# Nanobody variants against a nucleotidyltransferase-like protein

The target is a nucleotidyltransferase-like protein from Cohnella.

Target sequence: MLNLPESIMERIISILSKERNVEKVILFGSRARGDARSNSDIDLALIGDNIPLSLHTKLRDNVGLYSLDIVRMNELDDELLLESINKDGILLYSRDEAAALAPHG

Starting nanobody, numbered sequentially along the chain: QVQLVETGGGLVQPGGSLKLSCAASGSTVSDLLMGWYRQAPGKQRELVATMFPGGNTYSEDSVKGRFTISRDNAKNTVYLQMNSLKPEDTAVYYCNADDLRRGGVDYWGQGTQVTVSS

The predicted pose of the binder on its target:
């Protein structure tokens, strides 16, 4: 189990899914590994281009006392962190869209 | 440039099995977040199953226990084993690859049709 209230996870996904530029959301870190404590960070990796930084503040304001660590995959240059995401990641959300004749946006 | 080619679709009776293949070129499948998606007529494309570079997998609830994603690194190919097929599984199945090292640049195959009908 992620050791996280379902209502917190639902709020996170609700906020992220409304942002068109978020294509995928990956949970990583101790909660993805299954060894999280109640006070562990919520570690999220966001896939997408031009994701507004104001989204980070909105998320932090909606997770109560939990600490949130947000990684933007298009800016990631930390090899150890990338290895952690590759090893332990859990896909929480992928944007559902019909195939389009042109790039979606 | 990563290219993905799906094969293995076809017509099958309810309760039957199919194994889809996604052959990749231009990158190594064990370095990519690989996924299978499907799109039924008149519906949006939906996630079916994924596999992370480290081997963790996920399957949607509607296919859990029936569909299994796997890979063969020597052939640079990802598979979707589909068992106990139902008419509701009828769709075009797409392979997707996401390069997490490049910030999540993704690539799509052209798709393969699966039709479950008597």

All structures and binding effects described here are computational predictions, not measurements.

## 1. L100R and R101G

In the binder's CDR3, Leu100 packs against target Ile26 and Ile47, while Arg101 pairs with Glu79 and contacts Leu82. Under L100R and R101G, predicted affinity hardly moves, and the starting design remains the baseline.

The pose shifts. Arg100 forms a salt bridge with Glu23 and packs against Ile47 and Asn74, but lies near the positive Lys24. Gly101 gives up the Glu79 bridge, and binder Asp106 nears the negative Glu23. Gains and losses may cancel.

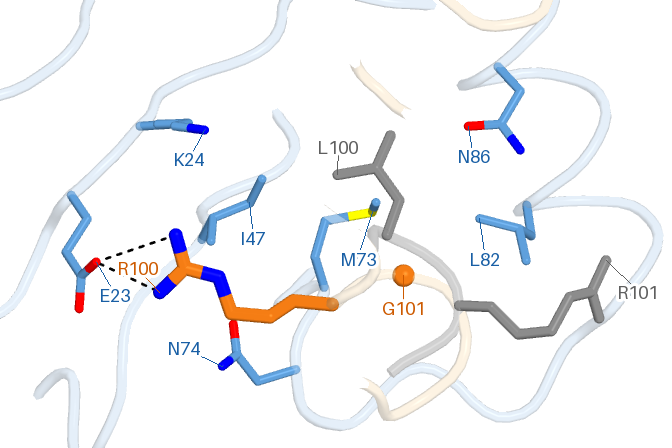
L100R and R101G near target Glu23, Lys24, Ile47 and Leu82, with old side chains gray, new ones orange and target residues blue. Only one of the repeated predictions is pictured each time, with dashes for its possible hydrogen bonds; the text follows the consensus of the predictions, so the two can differ.

## 2. P53I and L100N

Pro53 in CDR2 rests against target Asn86, and Leu100 against Ile26 and Ile47. For P53I with L100N, the predicted effect on binding is strongly unfavorable.

No reliable pose emerges. Losing proline's rigidity or placing an amide against nonpolar side chains could each be responsible.

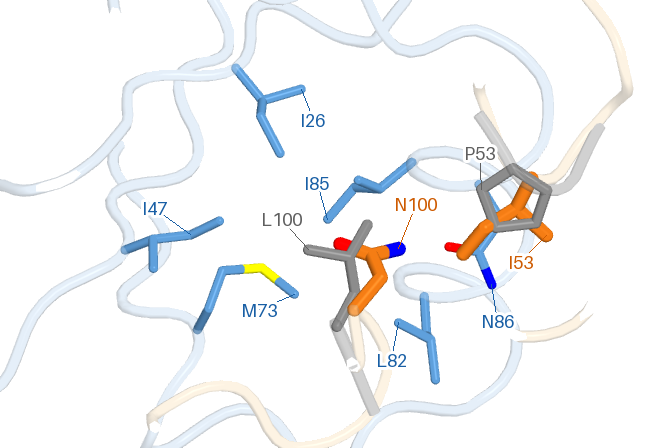
P53I and L100N overlaid on the baseline pose, near target Ile26, Ile47 and Asn86.

## 3. F52D and L100D

Phe52 in CDR2 covers target Ile26, Gly89, Ile90 and Leu91, and Leu100 shares its contact with Ile26. With F52D and L100D introduced, predicted affinity falls sharply.

The variant cannot be placed with confidence. Burying carboxylates against this hydrophobic surface is probably costly, although the two mutations cannot be judged separately.

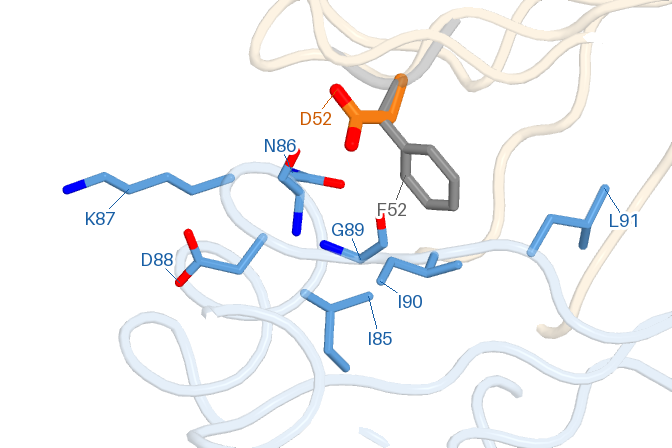
F52D overlaid on the baseline pose, near target Gly89, Ile90 and Leu91.

## 4. R101N

Arg101 bridges to target Glu79 and leans on Leu82. Under R101N, modelled affinity moves upward, and this variant becomes the baseline.

Asn101 hydrogen-bonds to target Asn86, against which binder Leu100 now also packs. Pairing a short amide with a residue already held by CDR2 may be worth more than a flexible salt bridge.

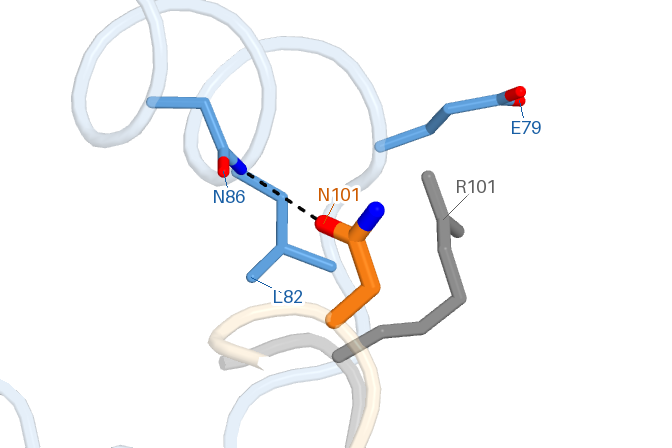
R101N with target Glu79, Leu82 and Asn86.

## 5. L100Q

Leu100 now lies against target Ile26 and Asn86. For L100Q, the computed verdict is strongly unfavorable.

The binding pose becomes uncertain, suggesting that nonpolar packing matters here. The arginine tolerated alongside R101G may have compensated through its long aliphatic stem, its salt bridge and a shifted pose.

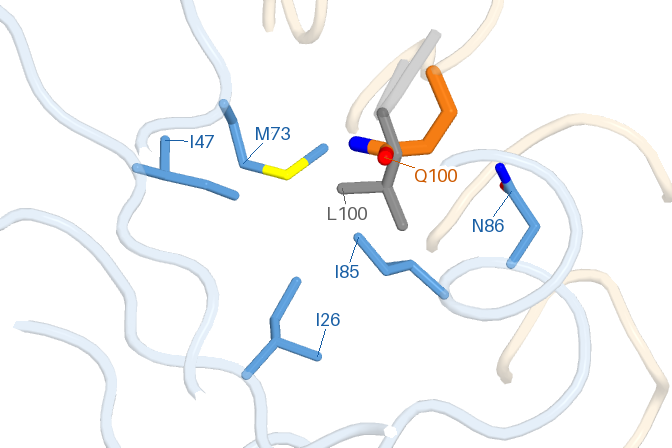
L100Q overlaid on the baseline pose, near target Ile26, Ile47 and Asn86.

## 6. G104E

Gly104 in CDR3 only grazes target Ile47. With G104E introduced, expected affinity drops steeply.

There is no dependable pose, and so light a contact explains little. The loop may need glycine's backbone freedom, or may lack room for a charged side chain.

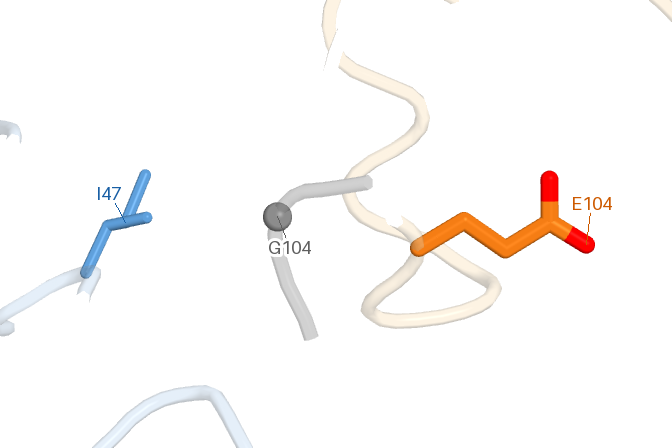
G104E overlaid on the baseline pose, beside target Ile47.

## 7. F52Y

Phe52 sits on target Ile26 and the stretch from Gly89 to Leu91. Under F52Y, predicted affinity moves far downward.

One added hydroxyl is enough to leave the complex without a credible pose. The ring probably occupies a snug, nonpolar site that cannot accommodate an extra polar group.

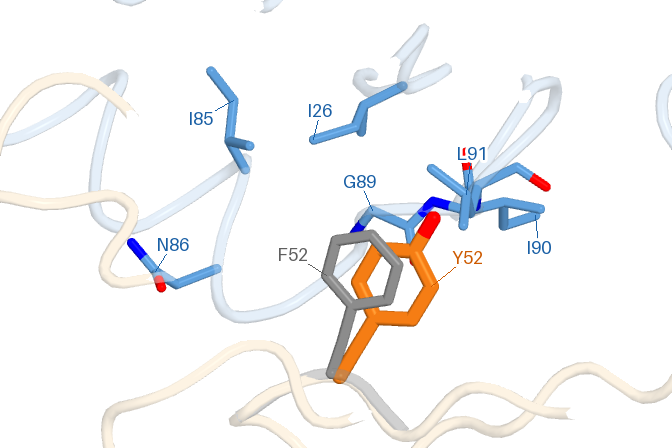
F52Y overlaid on the baseline pose, near target Ile26, Gly89, Ile90 and Leu91.

## 8. D106K

Asp106, late in CDR3, makes only marginal contact with target Lys24. For D106K, the predicted effect is favorable, and the mutation joins R101N in the baseline.

Lys106 forms a salt bridge with target Glu23. This pairing apparently outweighs both its proximity to the positive Lys24 and the loss of packing between binder Leu47 and target Leu91.

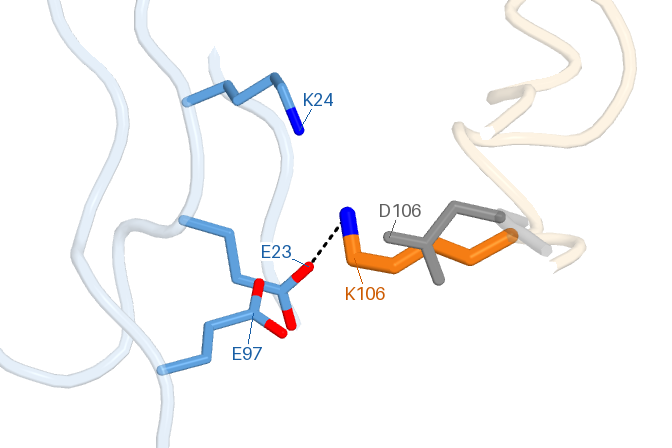
D106K with target Glu23, Lys24 and Glu97.

## 9. P53Q

Pro53 packs against target Asn86, next to the binder's Phe52. With P53Q introduced, computed affinity falls substantially.

Gln53 still touches Asn86 and adds a backbone-to-backbone hydrogen bond with it, so the contacts do not explain the loss. Proline may serve mainly to hold the CDR2 turn in shape.

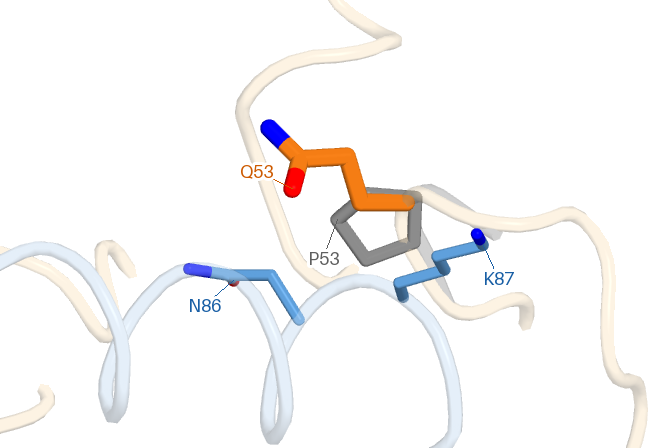
P53Q with target Asn86 and Lys87.

## 10. G103P

Gly103 in CDR3 brushes target Ile47, Met73 and Asn74. Under G103P, predicted affinity is essentially unchanged, and the baseline keeps glycine.

Pro103 packs against Met73 and Asn74, while binder Asp98 comes close to the like-charged Glu23. That repulsion may offset the added packing.

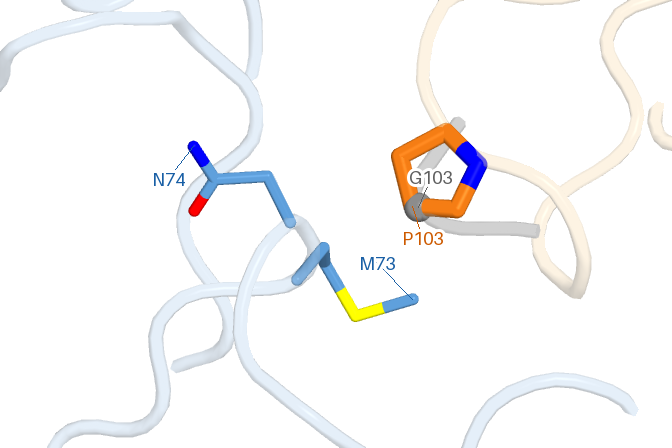
G103P with target Met73 and Asn74.

## 11. G54D

The backbone of Gly54 in CDR2 hydrogen-bonds to that of target Asn86. For G54D, the modelled verdict is strongly unfavorable.

No trustworthy pose is obtained. Such close backbone approach probably leaves little space for a side chain, and a carboxylate could also be repelled by the target's nearby Asp88.

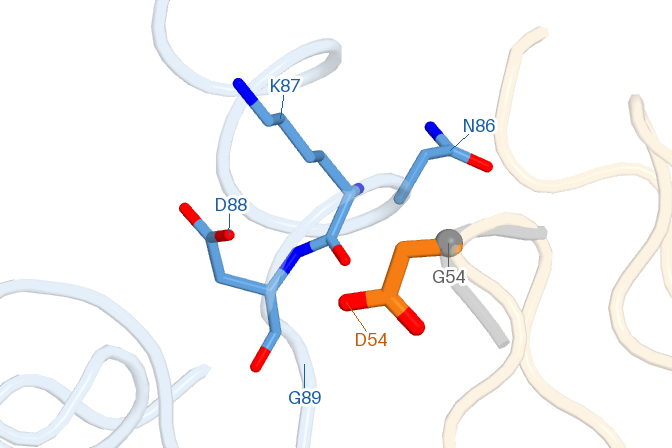
G54D overlaid on the baseline pose, near target Asn86, Lys87 and Asp88.

## 12. D31T

Asp31 in CDR1 scarcely reaches target Asn86. With D31T introduced, expected affinity holds about steady, and the mutation is not retained.

Thr31 is equally peripheral, which probably explains the indifference. A new contact between binder Trp108 and target Pro103 brings no evident benefit.

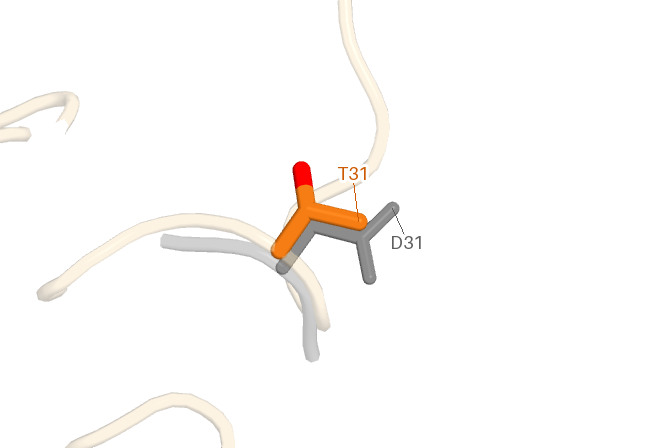
D31T, with no target residue close enough to be drawn.

## 13. L33M and D98Y

Leu33 in CDR1 packs against target Lys24, with which Asp98 in CDR3 forms a salt bridge. Under L33M and D98Y, predicted affinity moves upward, and both enter the baseline.

Met33 keeps the Lys24 contact. Tyr98 hydrogen-bonds to Glu23 and packs against Glu23, Lys24 and Ile47. Elsewhere, binder Leu100 reaches target Met73, and binder Lys106 no longer crowds Lys24. Broad aromatic packing plausibly more than replaces the salt bridge, but neither mutation can be credited alone.

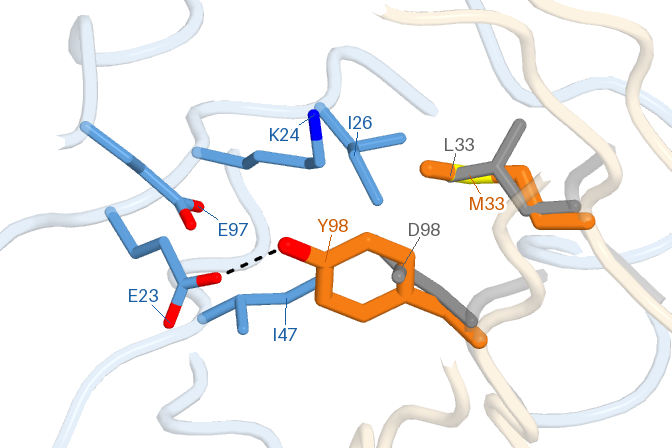
L33M and D98Y with target Glu23, Lys24, Ile26 and Ile47.

## 14. P53Q on the updated baseline

Pro53 still rests on target Asn86 in the baseline carrying Met33 and Tyr98. For P53Q in this setting, the predicted effect is strongly unfavorable.

Gln53 packs against and hydrogen-bonds to Asn86, and binder Leu100 gains contact with target Ile47. Added contacts again fail to account for the result, consistent with a conformational role for proline.

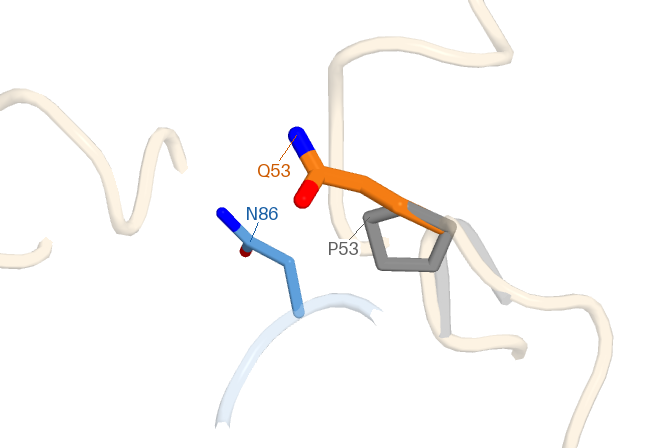
P53Q with target Asn86.

## 15. Y98H

Tyr98 hydrogen-bonds to target Glu23 and lies across Glu23, Lys24 and Ile47. With Y98H introduced, modelled affinity falls sharply.

His98 hydrogen-bonds to Lys24 and keeps packing against it and Ile47, but loses Glu23. Binder Asn56 also loses its hydrogen bond to the target's Asp88 backbone, although binder Thr50 gains contact with Leu91. Histidine seemingly offers neither tyrosine's reach nor aspartate's negative charge.

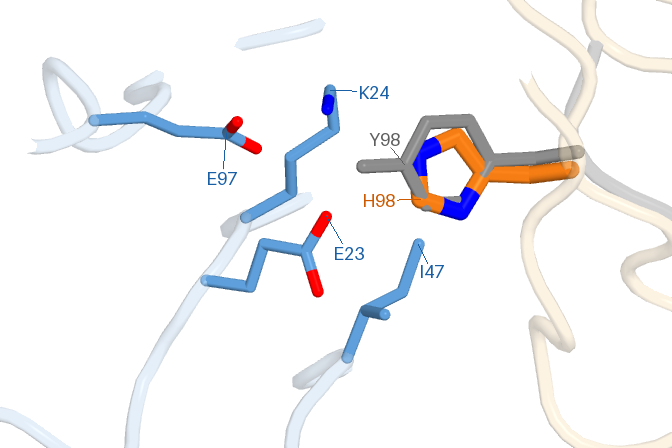
Y98H with target Glu23, Lys24 and Ile47.

## 16. G103N

Gly103 now makes glancing contact with target Met73 and Asn74. Under G103N, computed affinity moves downward.

Asn103 packs against Asn74, while binder Met33 trades target Lys24 for Leu91. This distant change suggests that the new side chain disturbs how the binder sits.

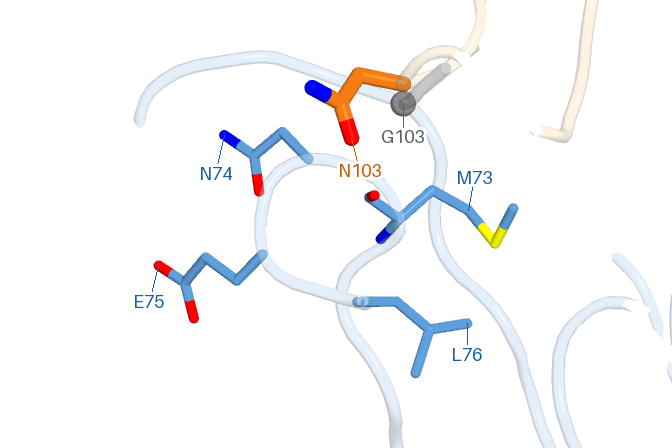
G103N with target Met73, Asn74, Glu75 and Leu76.

## 17. G103I

The same Gly103 only skims target Met73 and Asn74. For G103I, the predicted verdict is unfavorable.

Ile103 packs against Ile47, Met73 and Asn74, and binder Leu47, Thr50 and Phe52 gain contacts. However, Tyr98 loses its hold on Glu23, and Leu100 leaves Met73. Projecting side chains here may displace more valuable interactions, whereas the compact proline was tolerated on an earlier baseline.

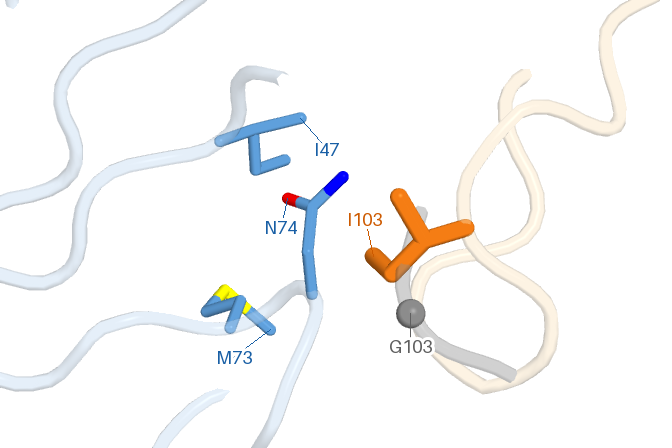
G103I with target Ile47, Met73 and Asn74.

## Final design and target preferences

The best design is variant 13, carrying L33M, D98Y, R101N and D106K. It is predicted to bind far better than the starting nanobody, with a confidently modelled interface.

Final sequence: QVQLVETGGGLVQPGGSLKLSCAASGSTVSDLMMGWYRQAPGKQRELVATMFPGGNTYSEDSVKGRFTISRDNAKNTVYLQMNSLKPEDTAVYYCNAYDLNRGGVKYWGQGTQVTVSS

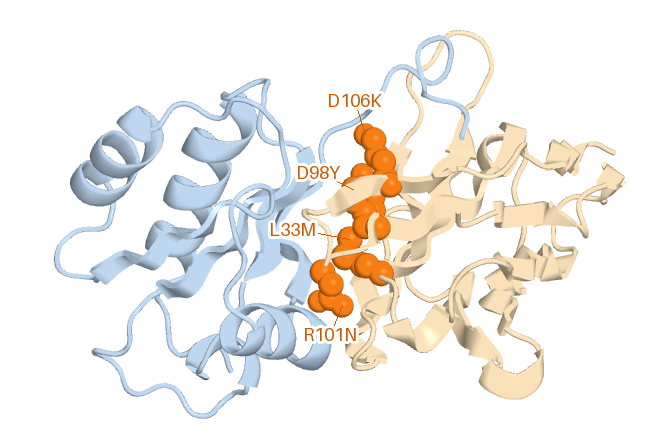
The final complex, with the target pale blue, the binder pale orange and side chains that differ from the start as orange spheres.

The predictions favor a hydrophobic center: binder Phe52 on target Ile26, Gly89, Ile90 and Leu91, with Leu100 against Met73 and Asn86. Target Asn86 is a focal point, receiving packing from Pro53 and hydrogen bonds from the Gly54 backbone and the short amide of Asn101.

Around target Glu23 and Lys24, they favor a large aromatic with a hydrogen-bonding tip at binder position 98, together with Met33. A positive charge suits position 106, where lysine finally pairs with both Glu23 and Glu97. The framework also takes part, with Tyr37 hydrogen-bonding to target Lys24 and Arg45 to the Glu97 backbone, though these positions are untested.

The predictions argue against polar groups at binder position 52, glutamine at 53 or 100, histidine at 98, acidic replacements for Gly54 or Gly104, and asparagine or isoleucine at 103. Extra contacts are not expected to help when they cost loop shape or established interactions.